A protein surface made of strands and loops poses a particular chemical problem. It mixes exposed backbone groups, charged side chains and small nonpolar patches, and a binder must replace the water it strips from the polar groups while fitting closely over the rest. Our example is a VCBS domain-containing protein from Aeromonas, possibly just one domain of it, and the binder is a nanobody. All structures and binding outcomes here come from computation, not measurement.

Target sequence: EAKFVAGAGTPSAGALGSLTITEGGAWTYNVANGDVQYLGKGETKVETFVVKSLDGTEHTVTITITGVNDGAEISGADTGAV

Starting nanobody: QVQLQESGGGLVQPGGSLRLSCAASGSIFRIDTMGWYRQDPGKGRELVALINEYGRTKYAGSVKGRFTISRDNAKNTVYLEMSSLKPEDTAVYYCNAIIIAEGRPAQDFWGQGTQVTVSS

A model of the two together, with the target as the first chain:
Amino acid sequence: EAKFVAGAGTPSAGALGSLTITEGGAWTYNVANGDVQYLGKGETKVETFVVKSLDGTEHTVTITITGVNDGAEISGADTGAV
Amino acid sequence: QVQLQESGGGLVQPGGSLRLSCAASGSIFRIDTMGWYRQDPGKGRELVALINEYGRTKYAGSVKGRFTISRDNAKNTVYLEMSSLKPEDTAVYYCNAIIIAEGRPAQDFWGQGTQVTVSS
């Protein structure tokens, strides 16, 4: 029954995208397609976002972007829950 | 314990060159992006250069053409070759890496910084 501080997670340095979380722990990741075009097929970029539960406990969401022929795709979902 | 350690900073005259190094140590499974940031006194930390594990690079506009980032994946080390240095390049330079330690999720790591001073 953990609740979160809603809003933006703290991104790792050099993060290309952004992540927001709800009080219930559901998060959404967004990145501009143009910002990930430099990735070749099968190349990856890892980004982390730190979010906090209301009790102050830190949680890290890890996003992996994988290059494809016409851009990139996020490994796993671009939404989820903590 | 994973750590990043910078070296190579110092005092140099305008137009001079320096080479910074940063080695990652500890139980490391994989290092994703490595990079260099710098911080002027009284200002925020700004991007200088990034390099991914495949060798693709990104530079801040203010250093493009003068600085070169490279990495040696066998040594878990990133380098910044700085040439045509200007007084405005004076800053503390920080190494950054996204590191996946063995048995751990990815984390964002920072070194302690190395001072670069460009002064006549």

Residues are numbered sequentially along each chain, not by an antibody scheme. In the starting model, the binder's CDR1 meets the target strand at Thr44 to Val46, and CDR2 meets target Tyr38 and Glu43. CDR3 reaches target Ser12, Ala13 and Val46, while framework residues Tyr37 and Trp110 also rest on Ala13. Each substitution is made in the binder, on the best design so far, which we call the current lead.

Mutant 1 carries Tyr54→Asp in CDR2, and it is predicted to bind the target less readily. The tyrosine packs against target Glu43, whereas the mutant has no reliable binding geometry. Aspartate removes the ring and would bring one negative charge near another, and either could be responsible.

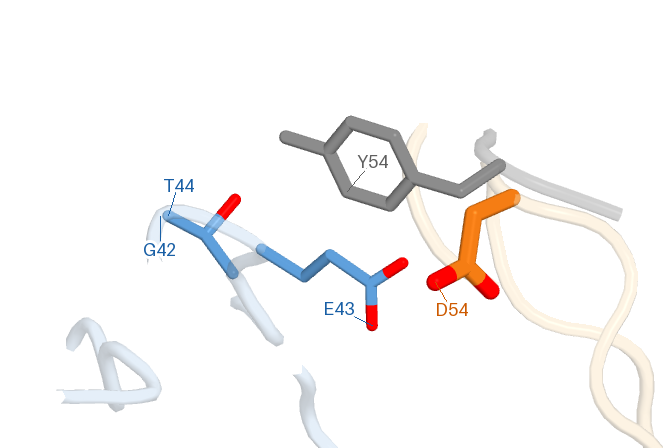
Tyr54→Asp near target Gly42, Glu43 and Thr44, with the old side chain gray, the new one orange and target residues blue. Each close-up shows one of several predicted models, with close polar atoms joined by dashes; some don't hold up in repeat predictions, and the text doesn't count them.

With Ile98→Met in CDR3, mutant 2 is predicted to engage the target better than the starting design. Isoleucine lies against target Ser12 and Val46. Methionine, longer and unbranched, gives up Ser12 but extends along Val46, Glu47 and Thr48, which probably suits this strand. Elsewhere, binder Asp32 and Asn52 gain hydrogen bonds to target Thr44 and Glu43, and binder Thr33 meets target Lys45. This becomes the current lead.

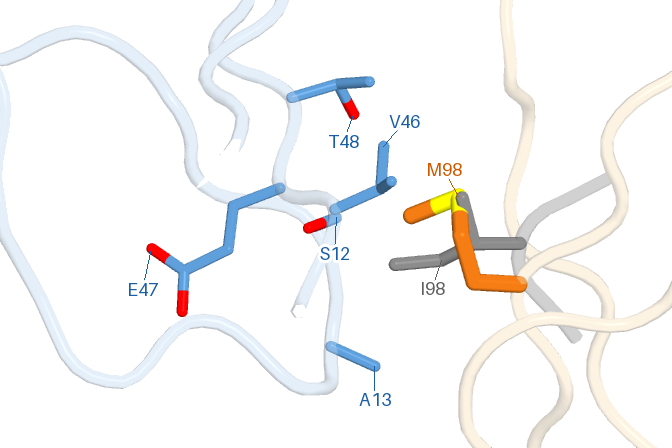
Ile98→Met with target Ser12, Ala13 and Val46 to Thr48.

Mutant 3 combines Arg30→Ser, Met98→Ile and Ile100→Ala, which may render the binder far less potent. In the lead, Arg30 only grazes target Thr44 and Ile100 has no steady contact. Losing methionine's reach along the strand is a plausible cost, but the mutant cannot be placed with confidence, and the substitutions cannot be separated.

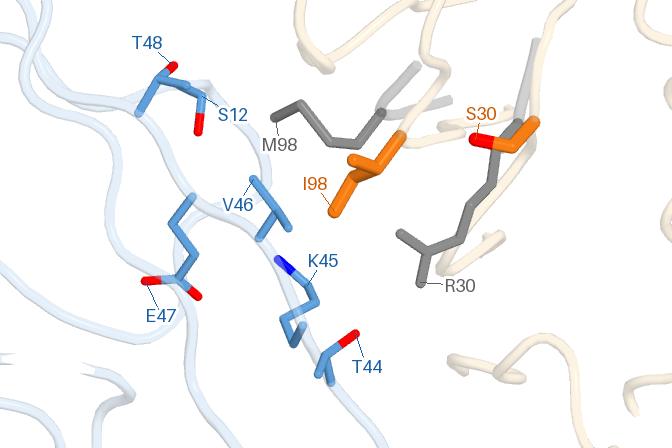
Met98→Ile and Arg30→Ser with target Ser12 and Thr44 to Thr48.

In mutant 4, with Asp32→Gly, Leu50→Gly and Arg56→Tyr, predicted affinity stands far below that of the current lead. Binder Asp32 hydrogen-bonds to target Thr44 and the Val46 backbone. Binder Arg56 lies along target Tyr38 to Gly40 and forms a salt bridge with Glu43, while Leu50 merely brushes the target. Two polar anchors go at once, which may explain why no dependable complex emerges.

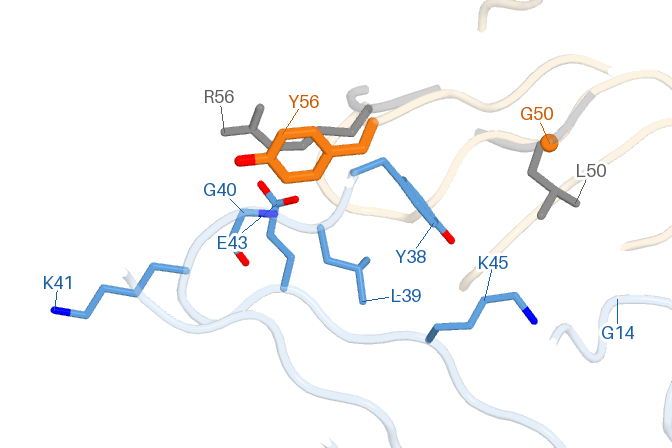
Arg56→Tyr and Leu50→Gly, laid onto the earlier pose, near target Tyr38 to Lys41, Glu43 and Lys45.

Mutant 5 brings Asn52→Asp, Tyr54→Ile and Ala106→Pro, a set predicted to be strongly destabilizing for binding. In the lead, Asn52 hydrogen-bonds to target Glu43, Tyr54 packs on it, and Ala106 lightly touches target Val46 and Thr48. An acid near Glu43 is again a suspect, though the mutant's placement is too uncertain to tell.

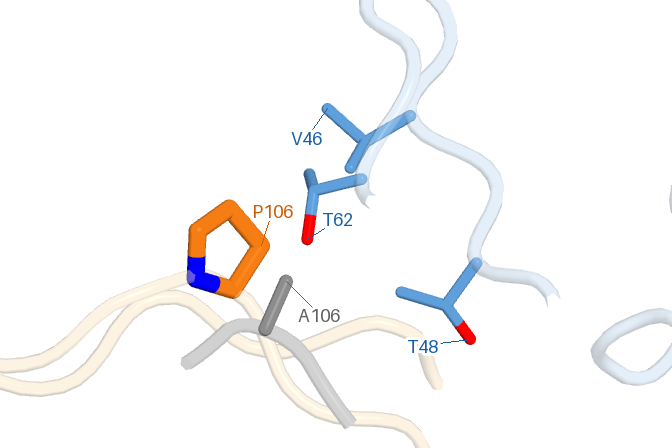
Ala106→Pro with target Val46, Thr48 and Thr62.

The Thr33→Val, Tyr54→Asp, Asp108→Gly form, mutant 6, is expected to grip the target far less tightly, and it has no trustworthy pose. Besides repeating mutant 1's substitution, it alters the residue against target Lys45 and deletes the Asp108 side chain. That aspartate packs on target Ser12 and hydrogen-bonds to the Ala13 backbone.

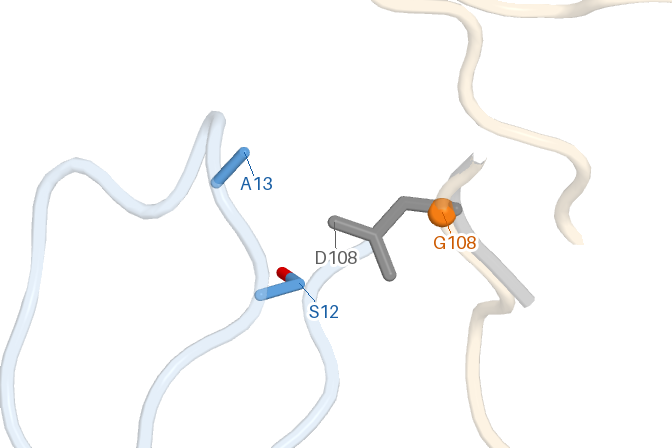
Asp108→Gly, laid onto the earlier pose, beside target Ser12 and Ala13.

Mutant 7 carries only Met98→Gln and is predicted to bind far less readily. Methionine's packing on target Val46 to Thr48 gives way to an unresolved interface. Glutamine is similar in length but ends in an amide that is costly to bury, so we infer that this position needs nonpolar character as well as reach.

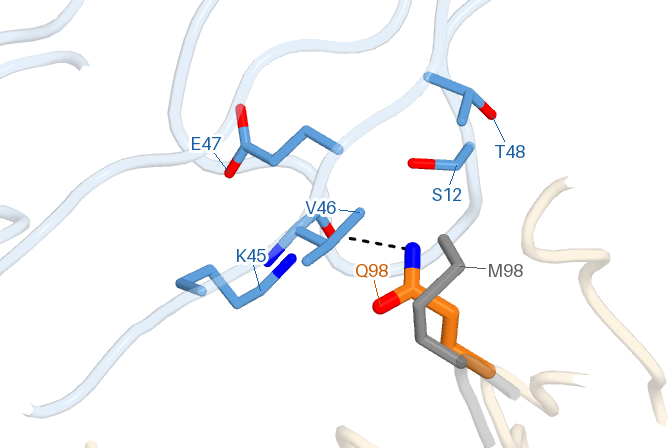
Met98→Gln with target Ser12 and Lys45 to Thr48.

With Ile99→Val, Ala101→Phe and Ala106→Pro in CDR3, mutant 8 is predicted to engage the target better than the current lead. Positions 99 and 101 make no steady contact before or after. Pro106 packs on target Val46 and Thr62, where alanine only skimmed the surface, and binder Ile100 and Pro105 now reach target Val46 and Thr60. Proline may stiffen the loop in a useful shape, but it is not tested alone, and it also appears in mutant 5. All three substitutions carry forward.

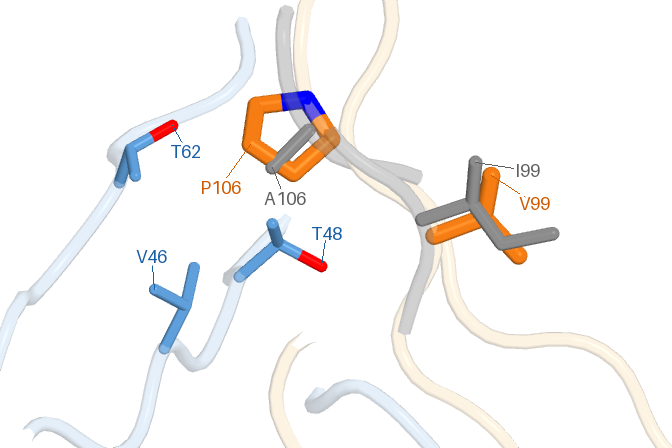
Ala106→Pro and Ile99→Val with target Val46, Thr48 and Thr62.

Mutant 9, Asp32→Tyr in CDR1, may be far less potent than the current lead. Aspartate sits against target Lys45 and Val46, hydrogen-bonding to Thr44 and the Val46 backbone. With tyrosine, no convincing arrangement is found. A large ring probably cannot fit where a compact carboxylate meets the strand.

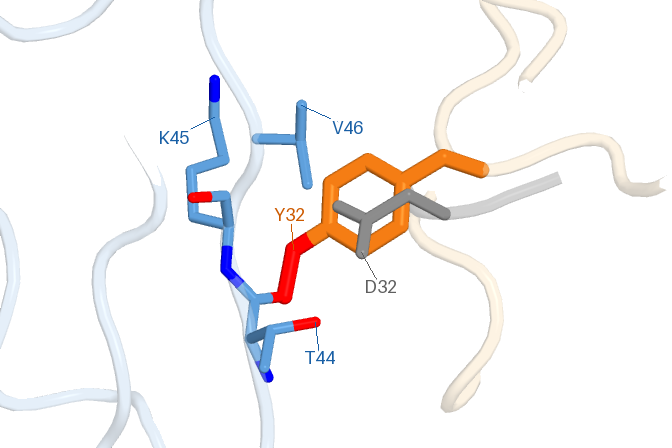
Asp32→Tyr with target Thr44, Lys45 and Val46.

After Tyr54→Ala, Arg56→Val and Asp108→Asn, mutant 10 has a computed affinity below the lead's. Ala54 still touches target Glu43, and Asn108 keeps the hydrogen bond to the Ala13 backbone, though not the packing on that loop. Val56 retains only target Tyr38. The missing salt bridge is a likely contributor, but other contacts shift too, including the loss of binder Pro105 from target Thr60.

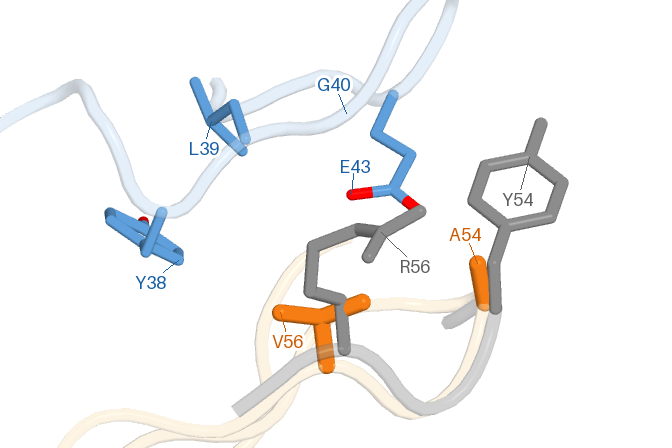
Arg56→Val and Tyr54→Ala with target Tyr38, Leu39, Gly40 and Glu43.

Mutant 11 isolates Asp32→Gly, which is predicted to destabilize binding. Glycine keeps none of aspartate's contacts with the target strand, and neighboring Thr33 loses target Lys45. Since both a larger and a smaller residue fare worse, aspartate seems to contribute through its hydrogen bonding as well as its size.

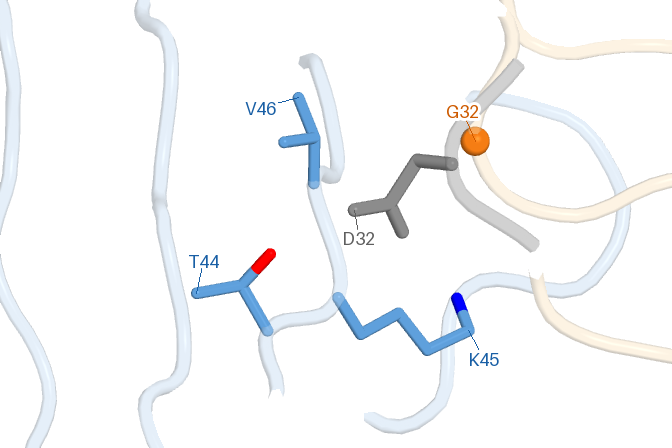
Asp32→Gly with target Thr44, Lys45 and Val46.

The Asp32→Tyr, Pro105→Leu, Pro106→Ala form, mutant 12, is expected to hold the target far less tightly, and its position is uncertain. It removes the prolines that rest on target Thr60, Val46 and Thr62. However, Asp32→Tyr alone produces a large drop, so we learn little about them.

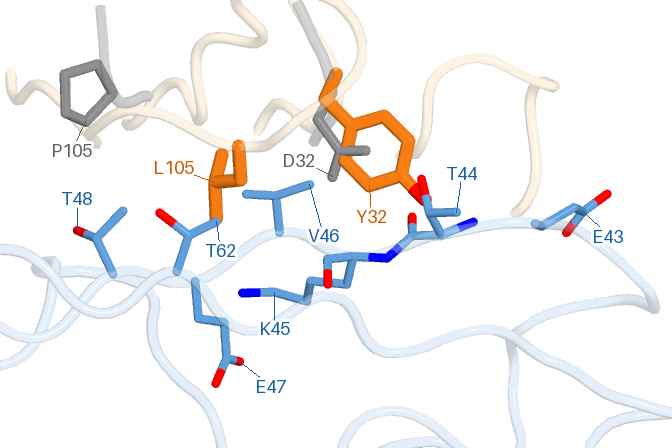
Asp32→Tyr and Pro105→Leu, laid onto the earlier pose, near target Glu43 to Thr48 and Thr62.

Mutant 13 carries Arg56→Ile and is predicted to bind less readily. Isoleucine still packs on target Tyr38 and Glu43, but loses Leu39, Gly40 and the salt bridge. Binder Asn52 also loses its hydrogen bond to Glu43. Together with the tyrosine and valine mutants, this suggests that packing cannot replace a long, positively charged side chain here.

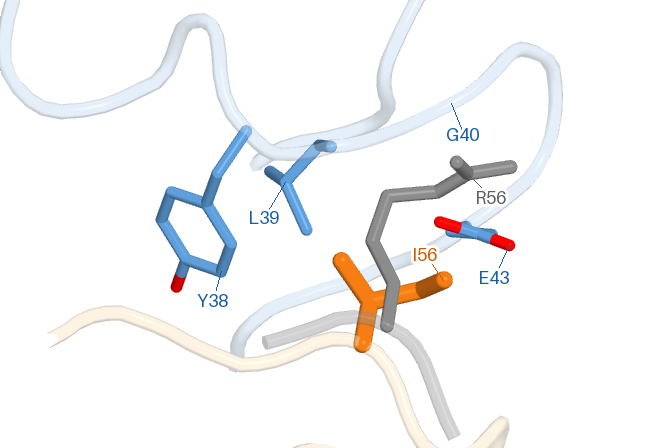
Arg56→Ile with target Tyr38, Leu39, Gly40 and Glu43.

With Leu50→Thr in CDR2, mutant 14 is predicted to engage the target better than the current lead. Leucine just brushes target Tyr38 and Lys45, and threonine has no steady contact, so local contacts do not explain the gain. Binder Tyr37 recovers its packing on target Ala13 and its hydrogen bond to the Gly14 backbone, and binder Tyr54 bonds to the target's Thr44 backbone. Meanwhile, binder Asp32, Thr33 and Asn52 lose their links to target Thr44, Lys45 and Glu43, respectively. Perhaps the binder settles at a different angle. This is the new lead.

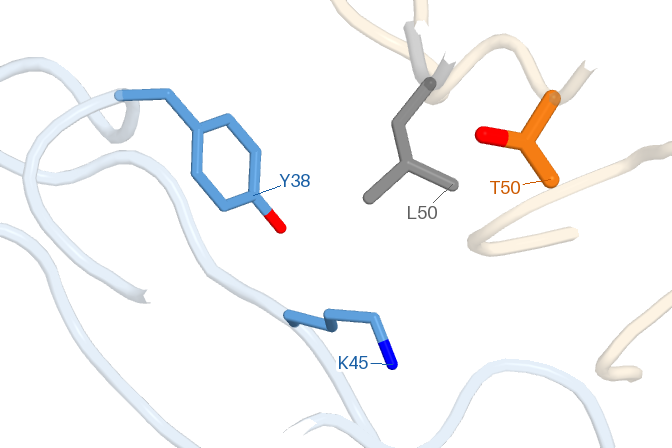
Leu50→Thr with target Tyr38 and Lys45.

Mutant 15, Asp108→Trp in CDR3, may render the binder far less potent. Aspartate fits against target Ser12 and the Ala13 backbone, while the mutant yields no credible complex. The indole is probably too bulky, and it lacks the oxygen with which aspartate or asparagine can accept a hydrogen bond.

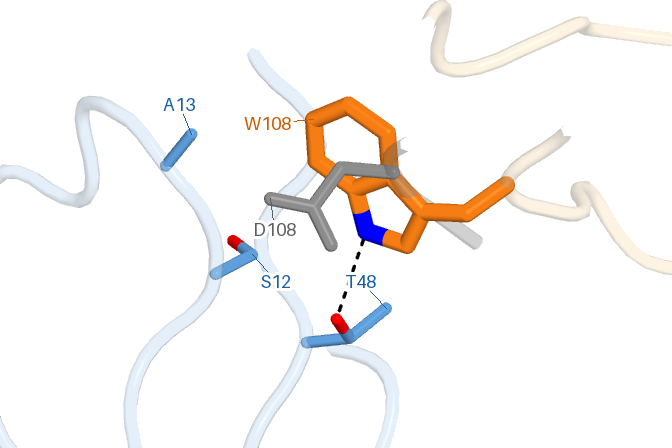
Asp108→Trp with target Ser12, Ala13 and Thr48.

After Asn52→Ile in CDR2, mutant 16 has a predicted affinity above the lead's and replaces it. Asparagine by now only grazes target Tyr38 and Leu39. Isoleucine packs on Tyr38 and Lys45, whose ring and methylene chain plausibly suit a nonpolar neighbor. Binder Thr33 regains target Lys45, and binder Lys58 meets target Leu16 and the Asp35 backbone, although Tyr54 loses its backbone hydrogen bond.

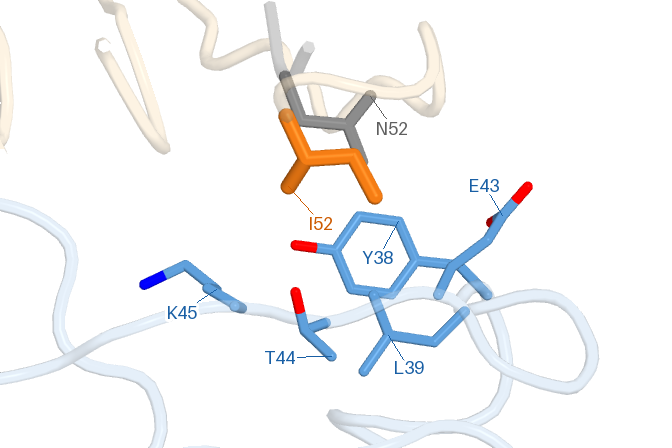
Asn52→Ile with target Tyr38, Leu39 and Glu43 to Lys45.

Mutant 16 is the best design overall, with a confidently modelled interface and predicted binding far better than the start. It carries Leu50→Thr, Asn52→Ile, Ile98→Met, Ile99→Val, Ala101→Phe and Ala106→Pro.

Final nanobody: QVQLQESGGGLVQPGGSLRLSCAASGSIFRIDTMGWYRQDPGKGRELVATIIEYGRTKYAGSVKGRFTISRDNAKNTVYLEMSSLKPEDTAVYYCNAMVIFEGRPPQDFWGQGTQVTVSS

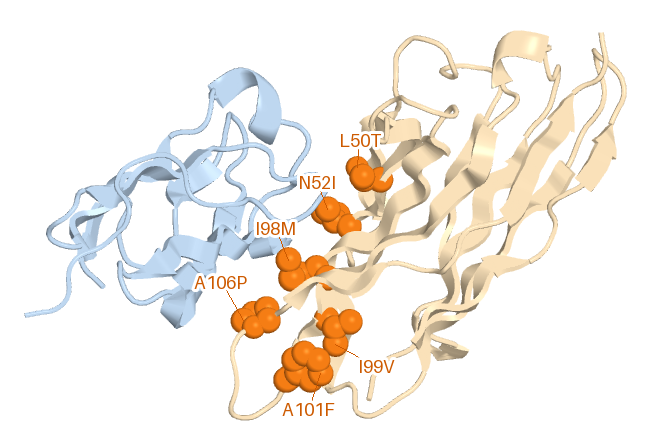
The final complex, with the target pale blue, the binder pale orange and side chains that differ from the start as orange spheres.

What does this target want? The predictions favor compact polar side chains against its exposed backbone: binder Asp32 at target Val46, and binder Asp108 at target Ala13, alongside framework Tyr37 and Trp110. They favor a long cation, binder Arg56, at target Glu43, with Tyr54 packed nearby. Nonpolar contact is preferred from binder Met98 along target Val46 and Thr48, and from binder Ile52 against target Tyr38 and Lys45. Threonine is preferred to leucine at binder position 50, and the CDR3 prolines near target Thr60 and Thr62 are supported only as part of a larger loop change. The predictions argue against bulky rings at binder positions 32 and 108, glycine at 32, a polar amide at 98, an acid at 54, and loss of the positive charge at 56.